Designing a minibinder for an enterococcal nuclear transport factor 2 family protein

A tryptophan on a strand, with its broad aromatic face, is the most distinctive residue at this site on a nuclear transport factor 2 family protein from an unclassified Enterococcus. The starting binder has 63 residues and meets the site mainly with its third helix, helped by its first.

Target sequence: MKKSEETMVLMAYRNHYRWMIEADIEKLEQSLAPTFFLQHMSGLKQEKAVWLAEIASGGMNYLASHEDWVDTKIEGEKAELVGRNKVEAIIHENQGTWRLQLKMSFEKINGQWIILQAIASMY

Starting binder: QDFEEAFKYFKELVDNGIPLNDKTFKIFKDYIKENMPEEDLENLLFEFYIFFNYKKDQQKKKQ

Folding the sequences together gives this model.
Amino acid sequence: MKKSEETMVLMAYRNHYRWMIEADIEKLEQSLAPTFFLQHMSGLKQEKAVWLAEIASGGMNYLASHEDWVDTKIEGEKAELVGRNKVEAIIHENQGTWRLQLKMSFEKINGQWIILQAIASMY
Amino acid sequence: QDFEEAFKYFKELVDNGIPLNDKTFKIFKDYIKENMPEEDLENLLFEFYIFFNYKKDQQKKKQ
């Protein structure tokens, strides 16, 4: 049971990266809480609608990702994940590769692990 | 810690009405390149690109 839930949370994280790269806005929208935000290292909190619009417009264009490390902790219907990926992206016409750490909070809602928020840092 | 101070500085300038254009983009970008550790530059520049364009878009929406 716990192993199965850890696998589901890990898959939610890996699907998040897949859908960012595919720019699958519908899947991303369905995987995020209505109150979702991404907190950047600059202190900027990008709310869900703004973040999705950046991906949809190509302002934030994710090209590839390589997972270096991931860890999960689950307590009931809540989970925390810290993941480290090397991400290739074009950000407002500036291409590069960056070491991205995401700390994600999840809640299981109707059998699905929904992402509540993400906090970005570098590693 | 130095990057937190840089972004606090950029935020203060933006809040005080500095125009967000190619000139200010270059000024902020050059500040990062000149003042941050080389090993961190790529990541900090990505964070800067996100920050600058977000603030620029906010200025457009208020007009």

Every structure and every effect described here comes from a computed prediction, not a measurement. Mutations are always in the binder, and each trial is built on and compared with the best design so far, called the reference.

1. What happens when F46K and Y49F alter two aromatic residues that rest on target Ile91, the first also meeting target Trp98 and the second target Asn94? The design ranks lower, and no reliable pose emerges. A charged lysine may be unwelcome on this nonpolar patch, though the lost hydroxyl could also matter.

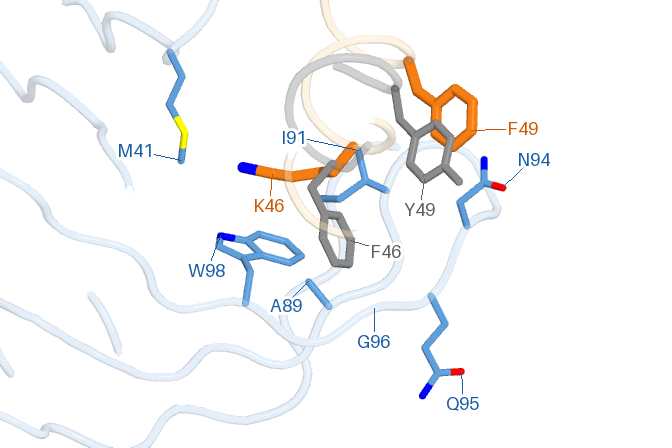
F46K and Y49F near target Ile91, Asn94 and Trp98, with old side chains gray, new ones orange and target residues blue. The close-ups each come from a single predicted structure, whose polar contacts are dashed; a bond that most other predictions lack is treated as absent in the text.

2. How do E42D, L44D, Y49E and Y54F fare? Binder Glu42 hydrogen-bonds to the backbone of target Thr97, while binder Leu44 touches target Met122, Tyr49 touches target Ile91 and Asn94, and Tyr54 touches target Leu44, Gln46 and Val50. The predicted effect is negative, with the binder's placement uncertain. Putting acids against nonpolar side chains is one plausible cost.

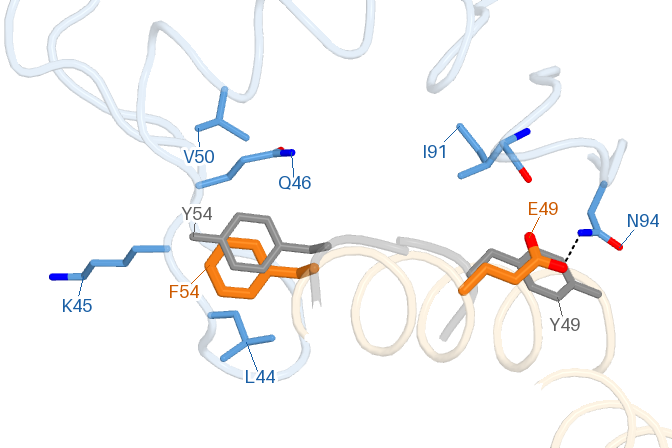
Y54F and Y49E near target Leu44, Gln46, Val50, Ile91 and Asn94.

3. What does L44K do to a leucine that leans on target Met122? It is predicted to diminish binding, and the complex cannot be modelled with confidence. Like the aspartate in trial 2, lysine brings charge to a hydrophobic contact, which suggests that this position prefers a nonpolar side chain.

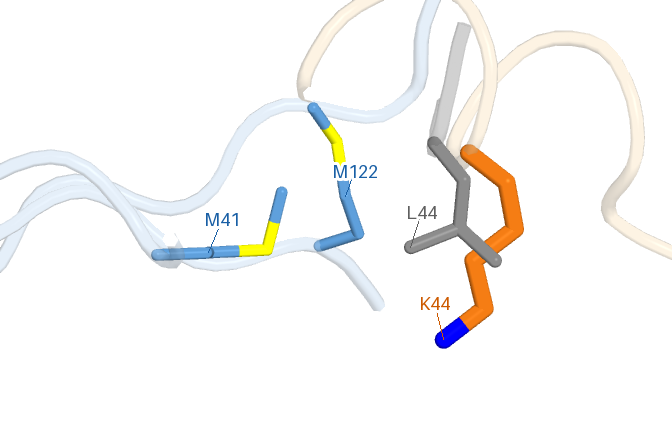
L44K beside target Met41 and Met122.

4. Can Y49N take over the tyrosine's contacts with target Ile91 and Asn94? The variant ranks lower and has no dependable pose. Asparagine can form hydrogen bonds, but it probably lacks the reach and flat surface needed to cover the isoleucine.

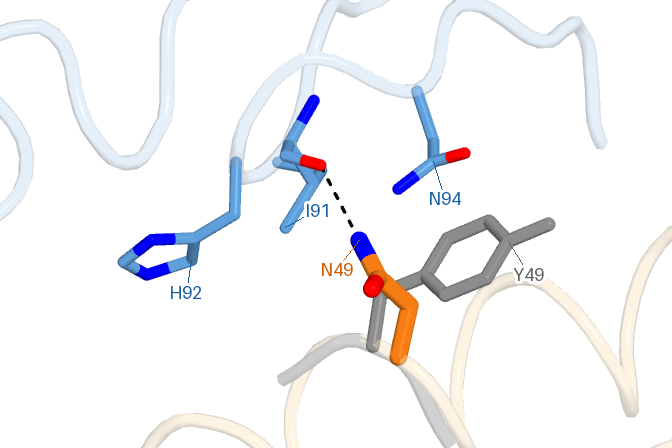
Y49N beside target Ile91, His92 and Asn94.

5. What if F46M replaces the ring lying against target Ile91 and Trp98? This is predicted to boost binding greatly, and it becomes the reference. Met46 fits against target Ala89, Gly96 and Trp98. Elsewhere, binder Phe3 reaches target Met122, while binder Asn43 and the backbone of Glu39 gain contacts with target Arg99. A flexible, nonpolar chain probably follows this surface better than a rigid ring, letting the helix settle.

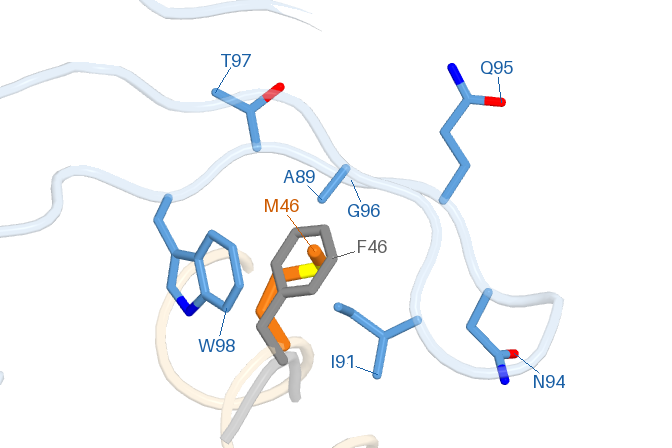
F46M among target Ala89, Ile91, Gly96 and Trp98.

6. Where do E4K and N53Y lead, given that Glu4 has no lasting target contact and Asn53 touches target His92? The design ranks higher, and both mutations are kept. Lys4 remains clear of the target, while Tyr53 meets the same histidine. A ring may cover His92 more fully, but the charge reversal could also contribute.

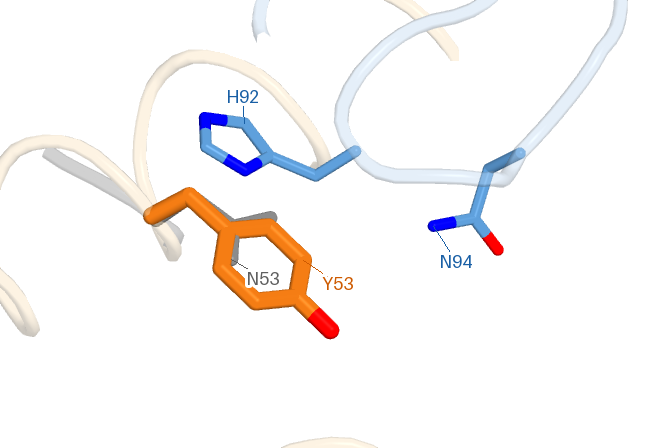
N53Y beside target His92 and Asn94.

7. Does F51N matter, when the phenylalanine only grazes target Ser42 and Leu44? The predicted effect is strongly negative, and the pose becomes uncertain. Such light contacts do not explain the drop. The ring may support the binder's own fold, and asparagine is also a poor helix former.

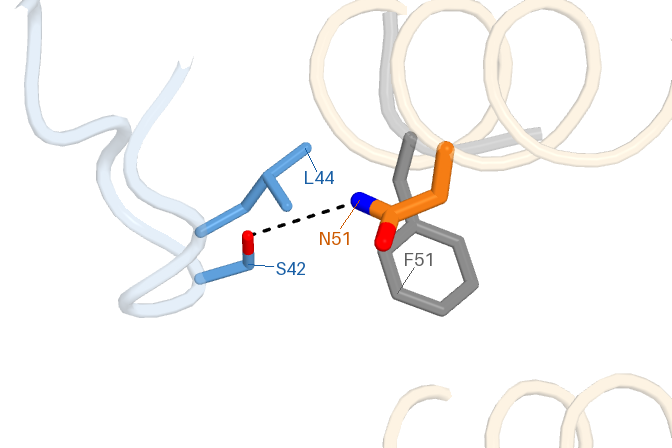
F51N beside target Ser42 and Leu44.

8. What comes of F25Q and M46Q, where Phe25 brushes target Asn94 and Met46 fits against target Ala89, Gly96 and Trp98? The pair ranks lower. Gln25 makes no lasting contact. Gln46 hydrogen-bonds to the backbone of target Ala89 and Gly96 and touches target Ile91, but leaves Trp98. The new bonds may not repay the burial of a polar group, although losing Phe25 could share the blame.

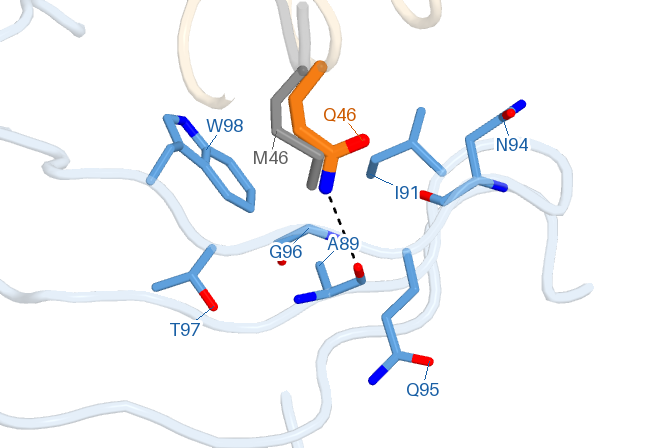
M46Q among target Ala89, Ile91, Gly96 and Trp98.

9. How does the binder respond to L20V, E42A, Y49V and Y54F? Leu20 lies away from the target, Glu42 bonds to target Thr97, and Tyr49 covers target Ile91 and Asn94. Tyr54 touches target Leu44, Gln46 and Val50 and hydrogen-bonds to target Glu47. The set is predicted to diminish binding sharply. Val49 keeps its partners, but Ala42 loses its hydrogen bond, Phe54 retains only target Leu44, and binder Ile50 leaves target Met60. The missing polar anchors may account for part of the loss.

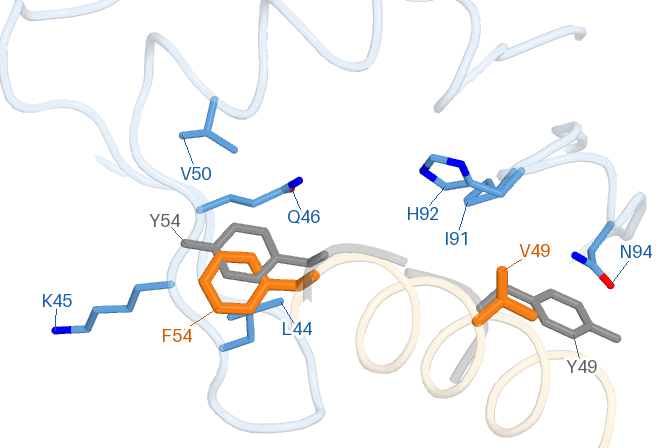
Y54F and Y49V near target Leu44, Gln46, Val50, Ile91 and Asn94.

10. What follows from F3M, F7R, D40M and E42L? Phe3 rests on target Met41 and Met122, and Phe7 on target Ser42. Asp40 forms a salt bridge with target Arg99, and Glu42 bonds to target Thr97. The design ranks far lower, without a trustworthy pose. Two rings and two polar partners go at once, so the cause cannot be singled out.

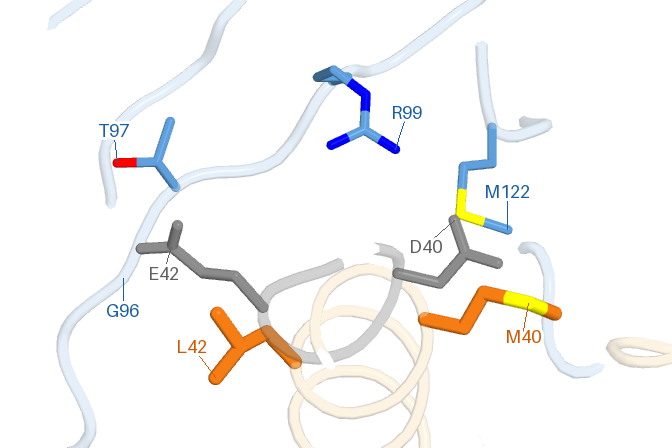
E42L and D40M, overlaid on the reference pose, near target Thr97, Arg99 and Met122.

11. What about E39Y, E42D, L44P and Y53D? The backbone of Glu39 bonds to target Arg99, Glu42 bonds to target Thr97, binder Leu44 now just skims target Met122, and Tyr53 lies on target His92. The predicted effect is large and negative, and no clear arrangement is found. Proline lacks the backbone hydrogen that a helix needs, making it a natural, though untested, suspect.

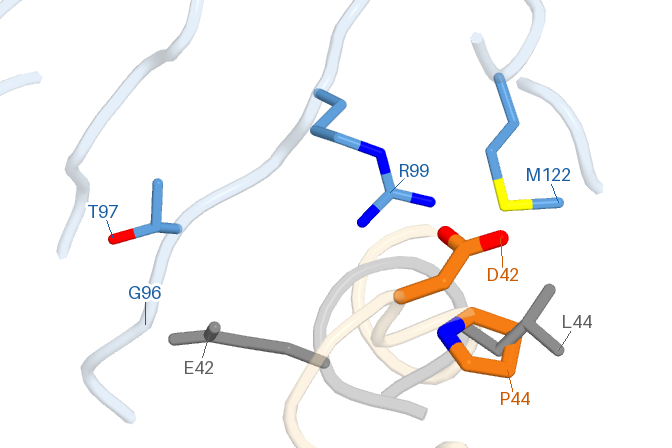
E42D and L44P, overlaid on the reference pose, near target Thr97, Arg99 and Met122.

12. How do M46F, E47A, Y49F and Y53K play out? Met46 sits against target Ala89, Gly96 and Trp98, and binder Glu47 hydrogen-bonds to the backbone of target Met41. Tyr49 covers target Ile91 and Asn94, and Tyr53 target His92. The variant ranks much lower, and its docking is unresolved. Undoing the mutation from trial 5 probably contributes, as may removing the glutamate's bond.

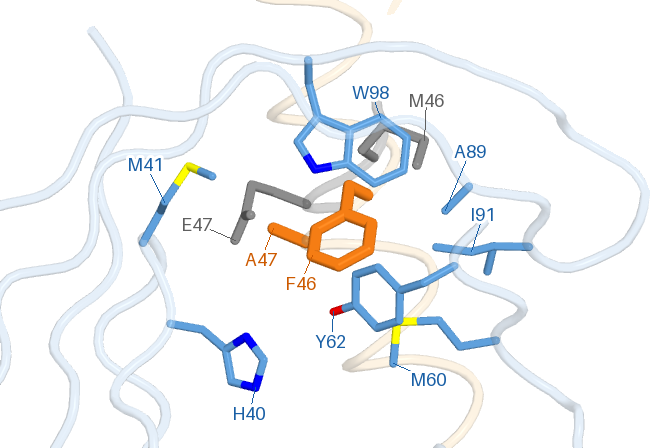
M46F and E47A near target Met41, Met60, Ile91 and Trp98.

13. What does E47M do, when the glutamate both touches target Met41 and bonds to its backbone? It is predicted to diminish binding greatly. Met47 touches target Met41 and Met122, and binder Met46 picks up target Ile91, but the hydrogen bond is gone. Extra nonpolar contact apparently cannot replace a well-placed polar partner for the target backbone.

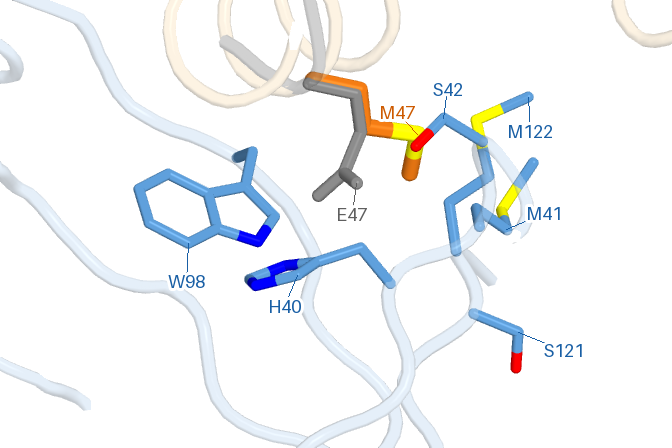
E47M among target Met41, Trp98 and Met122.

14. What happens with I50A and Y53V, where Ile50 nestles among target His40, Met60 and Ile91 and Tyr53 meets target His92? The pair ranks far lower, and the binder has no convincing position. Alanine may leave a gap where the isoleucine sat, while valine offers the histidine less surface. Either could matter.

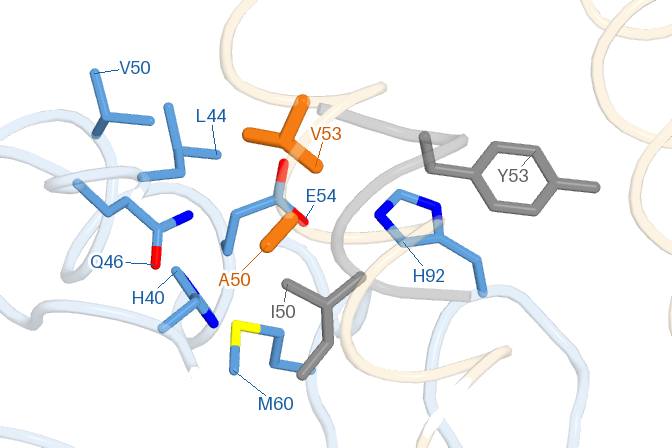
I50A and Y53V near target His40, Met60 and His92.

15. Does N21D register, in a binder loop with no steady hold on the target? The predicted effect is neutral, and the reference stays. Aspartate makes no lasting contact either, so the added charge probably faces solvent.

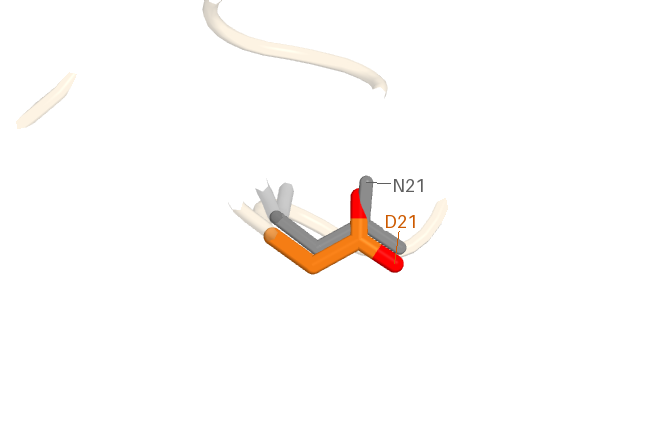
N21D, with no target residue close enough to draw.

16. How do D40I, E42N, E47D and Y49W fare together? Asp40 pairs with target Arg99, binder Glu42 and Glu47 bond to the backbone at target Thr97 and Met41 respectively, and Tyr49 covers target Ile91 and Asn94. They are predicted to diminish binding steeply, leaving the pose in doubt. Isoleucine cannot form the salt bridge, and aspartate may be too short to reach Met41, but neither is tested alone.

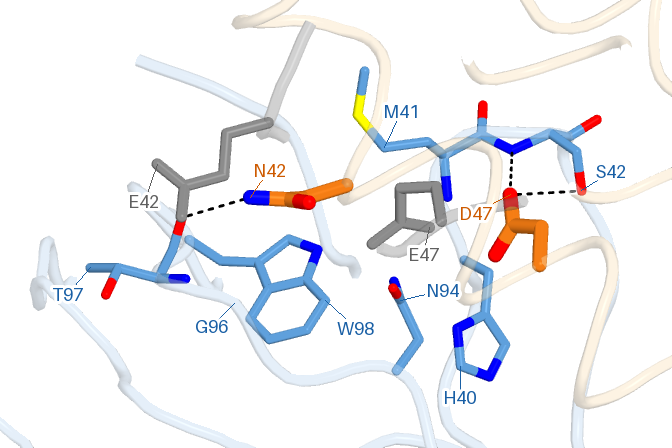
E47D and E42N near target Met41, Thr97 and Trp98.

17. What results from F7Q and D40A, with Phe7 on target Ser42 and Asp40 against target Arg99 and Met122? The design ranks much lower. Gln7 gains a hydrogen bond to the backbone of target Ser42 and Ala40 still touches Met122, but the salt bridge disappears and binder Phe3 leaves target Met41. The new bond seems a poor exchange for the ring and the charge pair.

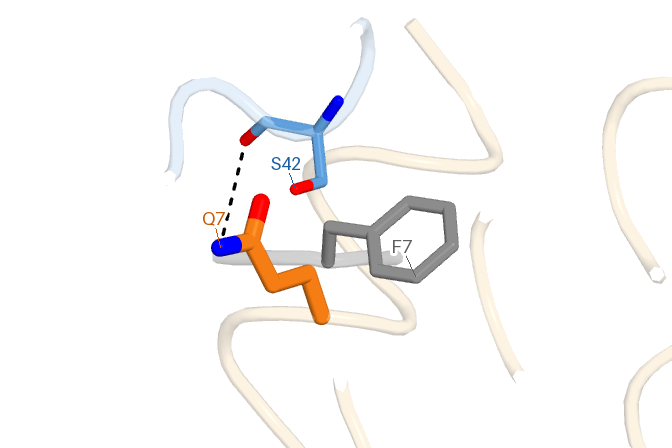
F7Q beside target Ser42.

18. Where do E42S, N43T, F51W and K55Y take the design? Glu42 bonds to target Thr97, and Asn43 bonds to the backbone of target Arg99 while touching target Trp98 and Met122. Phe51 grazes target Ser42 and Leu44, and Lys55 has no steady contact. The predicted effect is positive, and all four enter the reference. Binder Ser42 and Thr43 preserve the backbone bonds, and Thr43 also reaches target Met41. Trp51 settles on target Ser42, Tyr55 on target Leu44, and Met46 adds target Ile91. The gain may come from broader packing with the hydrogen bonds intact, though no single mutation can claim it.

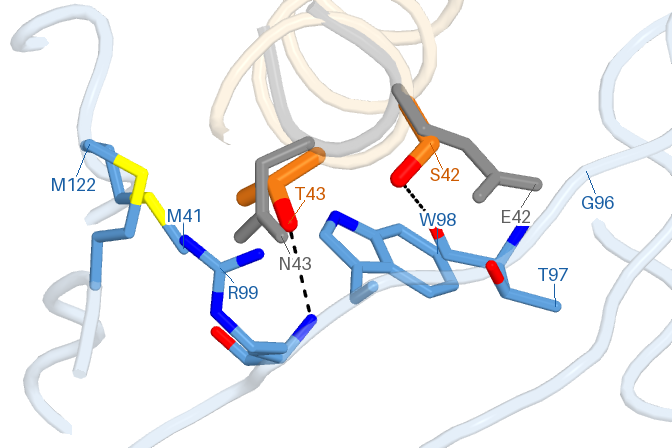
N43T and E42S near target Met41, Thr97, Trp98, Arg99 and Met122.

19. What do Q1M and Y55L change, when Gln1 is clear of the target and Tyr55 rests on target Leu44? The design ranks about the same, so neither is kept. Neither new residue holds a target contact, which suggests that the tyrosine's contact adds little.

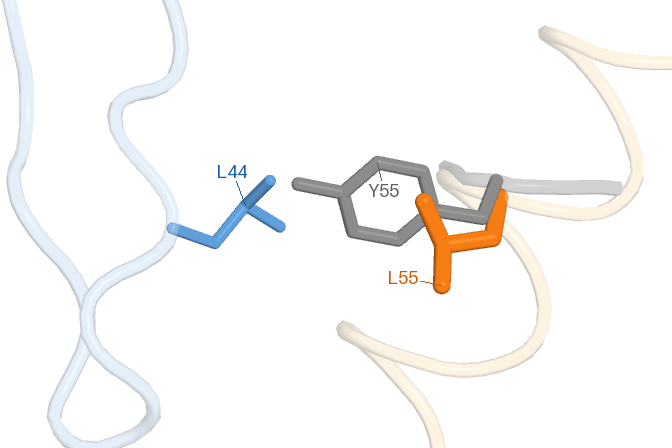
Y55L near target Leu44.

The best design overall is the one from trial 18, carrying E4K, E42S, N43T, F46M, F51W, N53Y and K55Y. It ranks far higher than the start, and its interface is predicted with confidence.

Final binder: QDFKEAFKYFKELVDNGIPLNDKTFKIFKDYIKENMPEEDLSTLLMEFYIWFYYYKDQQKKKQ

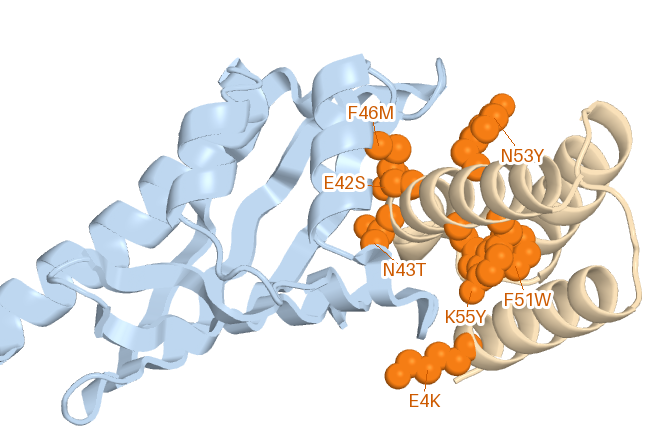
The final complex, with the target pale blue, the binder pale orange and the side chains that differ from the start as orange spheres.

The predictions favor a helix that combines fitted nonpolar side chains with hydrogen bonds to the target backbone. The clearest preferences are at binder position 46, for a flexible methionine against target Ala89, Ile91, Gly96 and Trp98, and at position 47, for a glutamate that bonds to target Met41 and, in the final model, Trp98. Single mutations also favor leucine over lysine at 44, tyrosine over asparagine at 49, and an aromatic ring over asparagine at 51.

Combined mutations give less certain support to binder Ile50 against target His40 and Met60, Tyr53 on target His92, Tyr54 bonded to target Glu47, Asp40 paired with target Arg99, and Phe3 and Phe7 over target Met41 and Ser42. At binder positions 42 and 43, small hydroxyl side chains suffice for the bonds to target Thr97 and Arg99, while positions 1, 21 and 55 appear tolerant. The predictions argue against charge on the nonpolar contacts, shrinking the packed side chains, proline within the third helix, and trading the glutamate's backbone bond for more hydrophobic surface.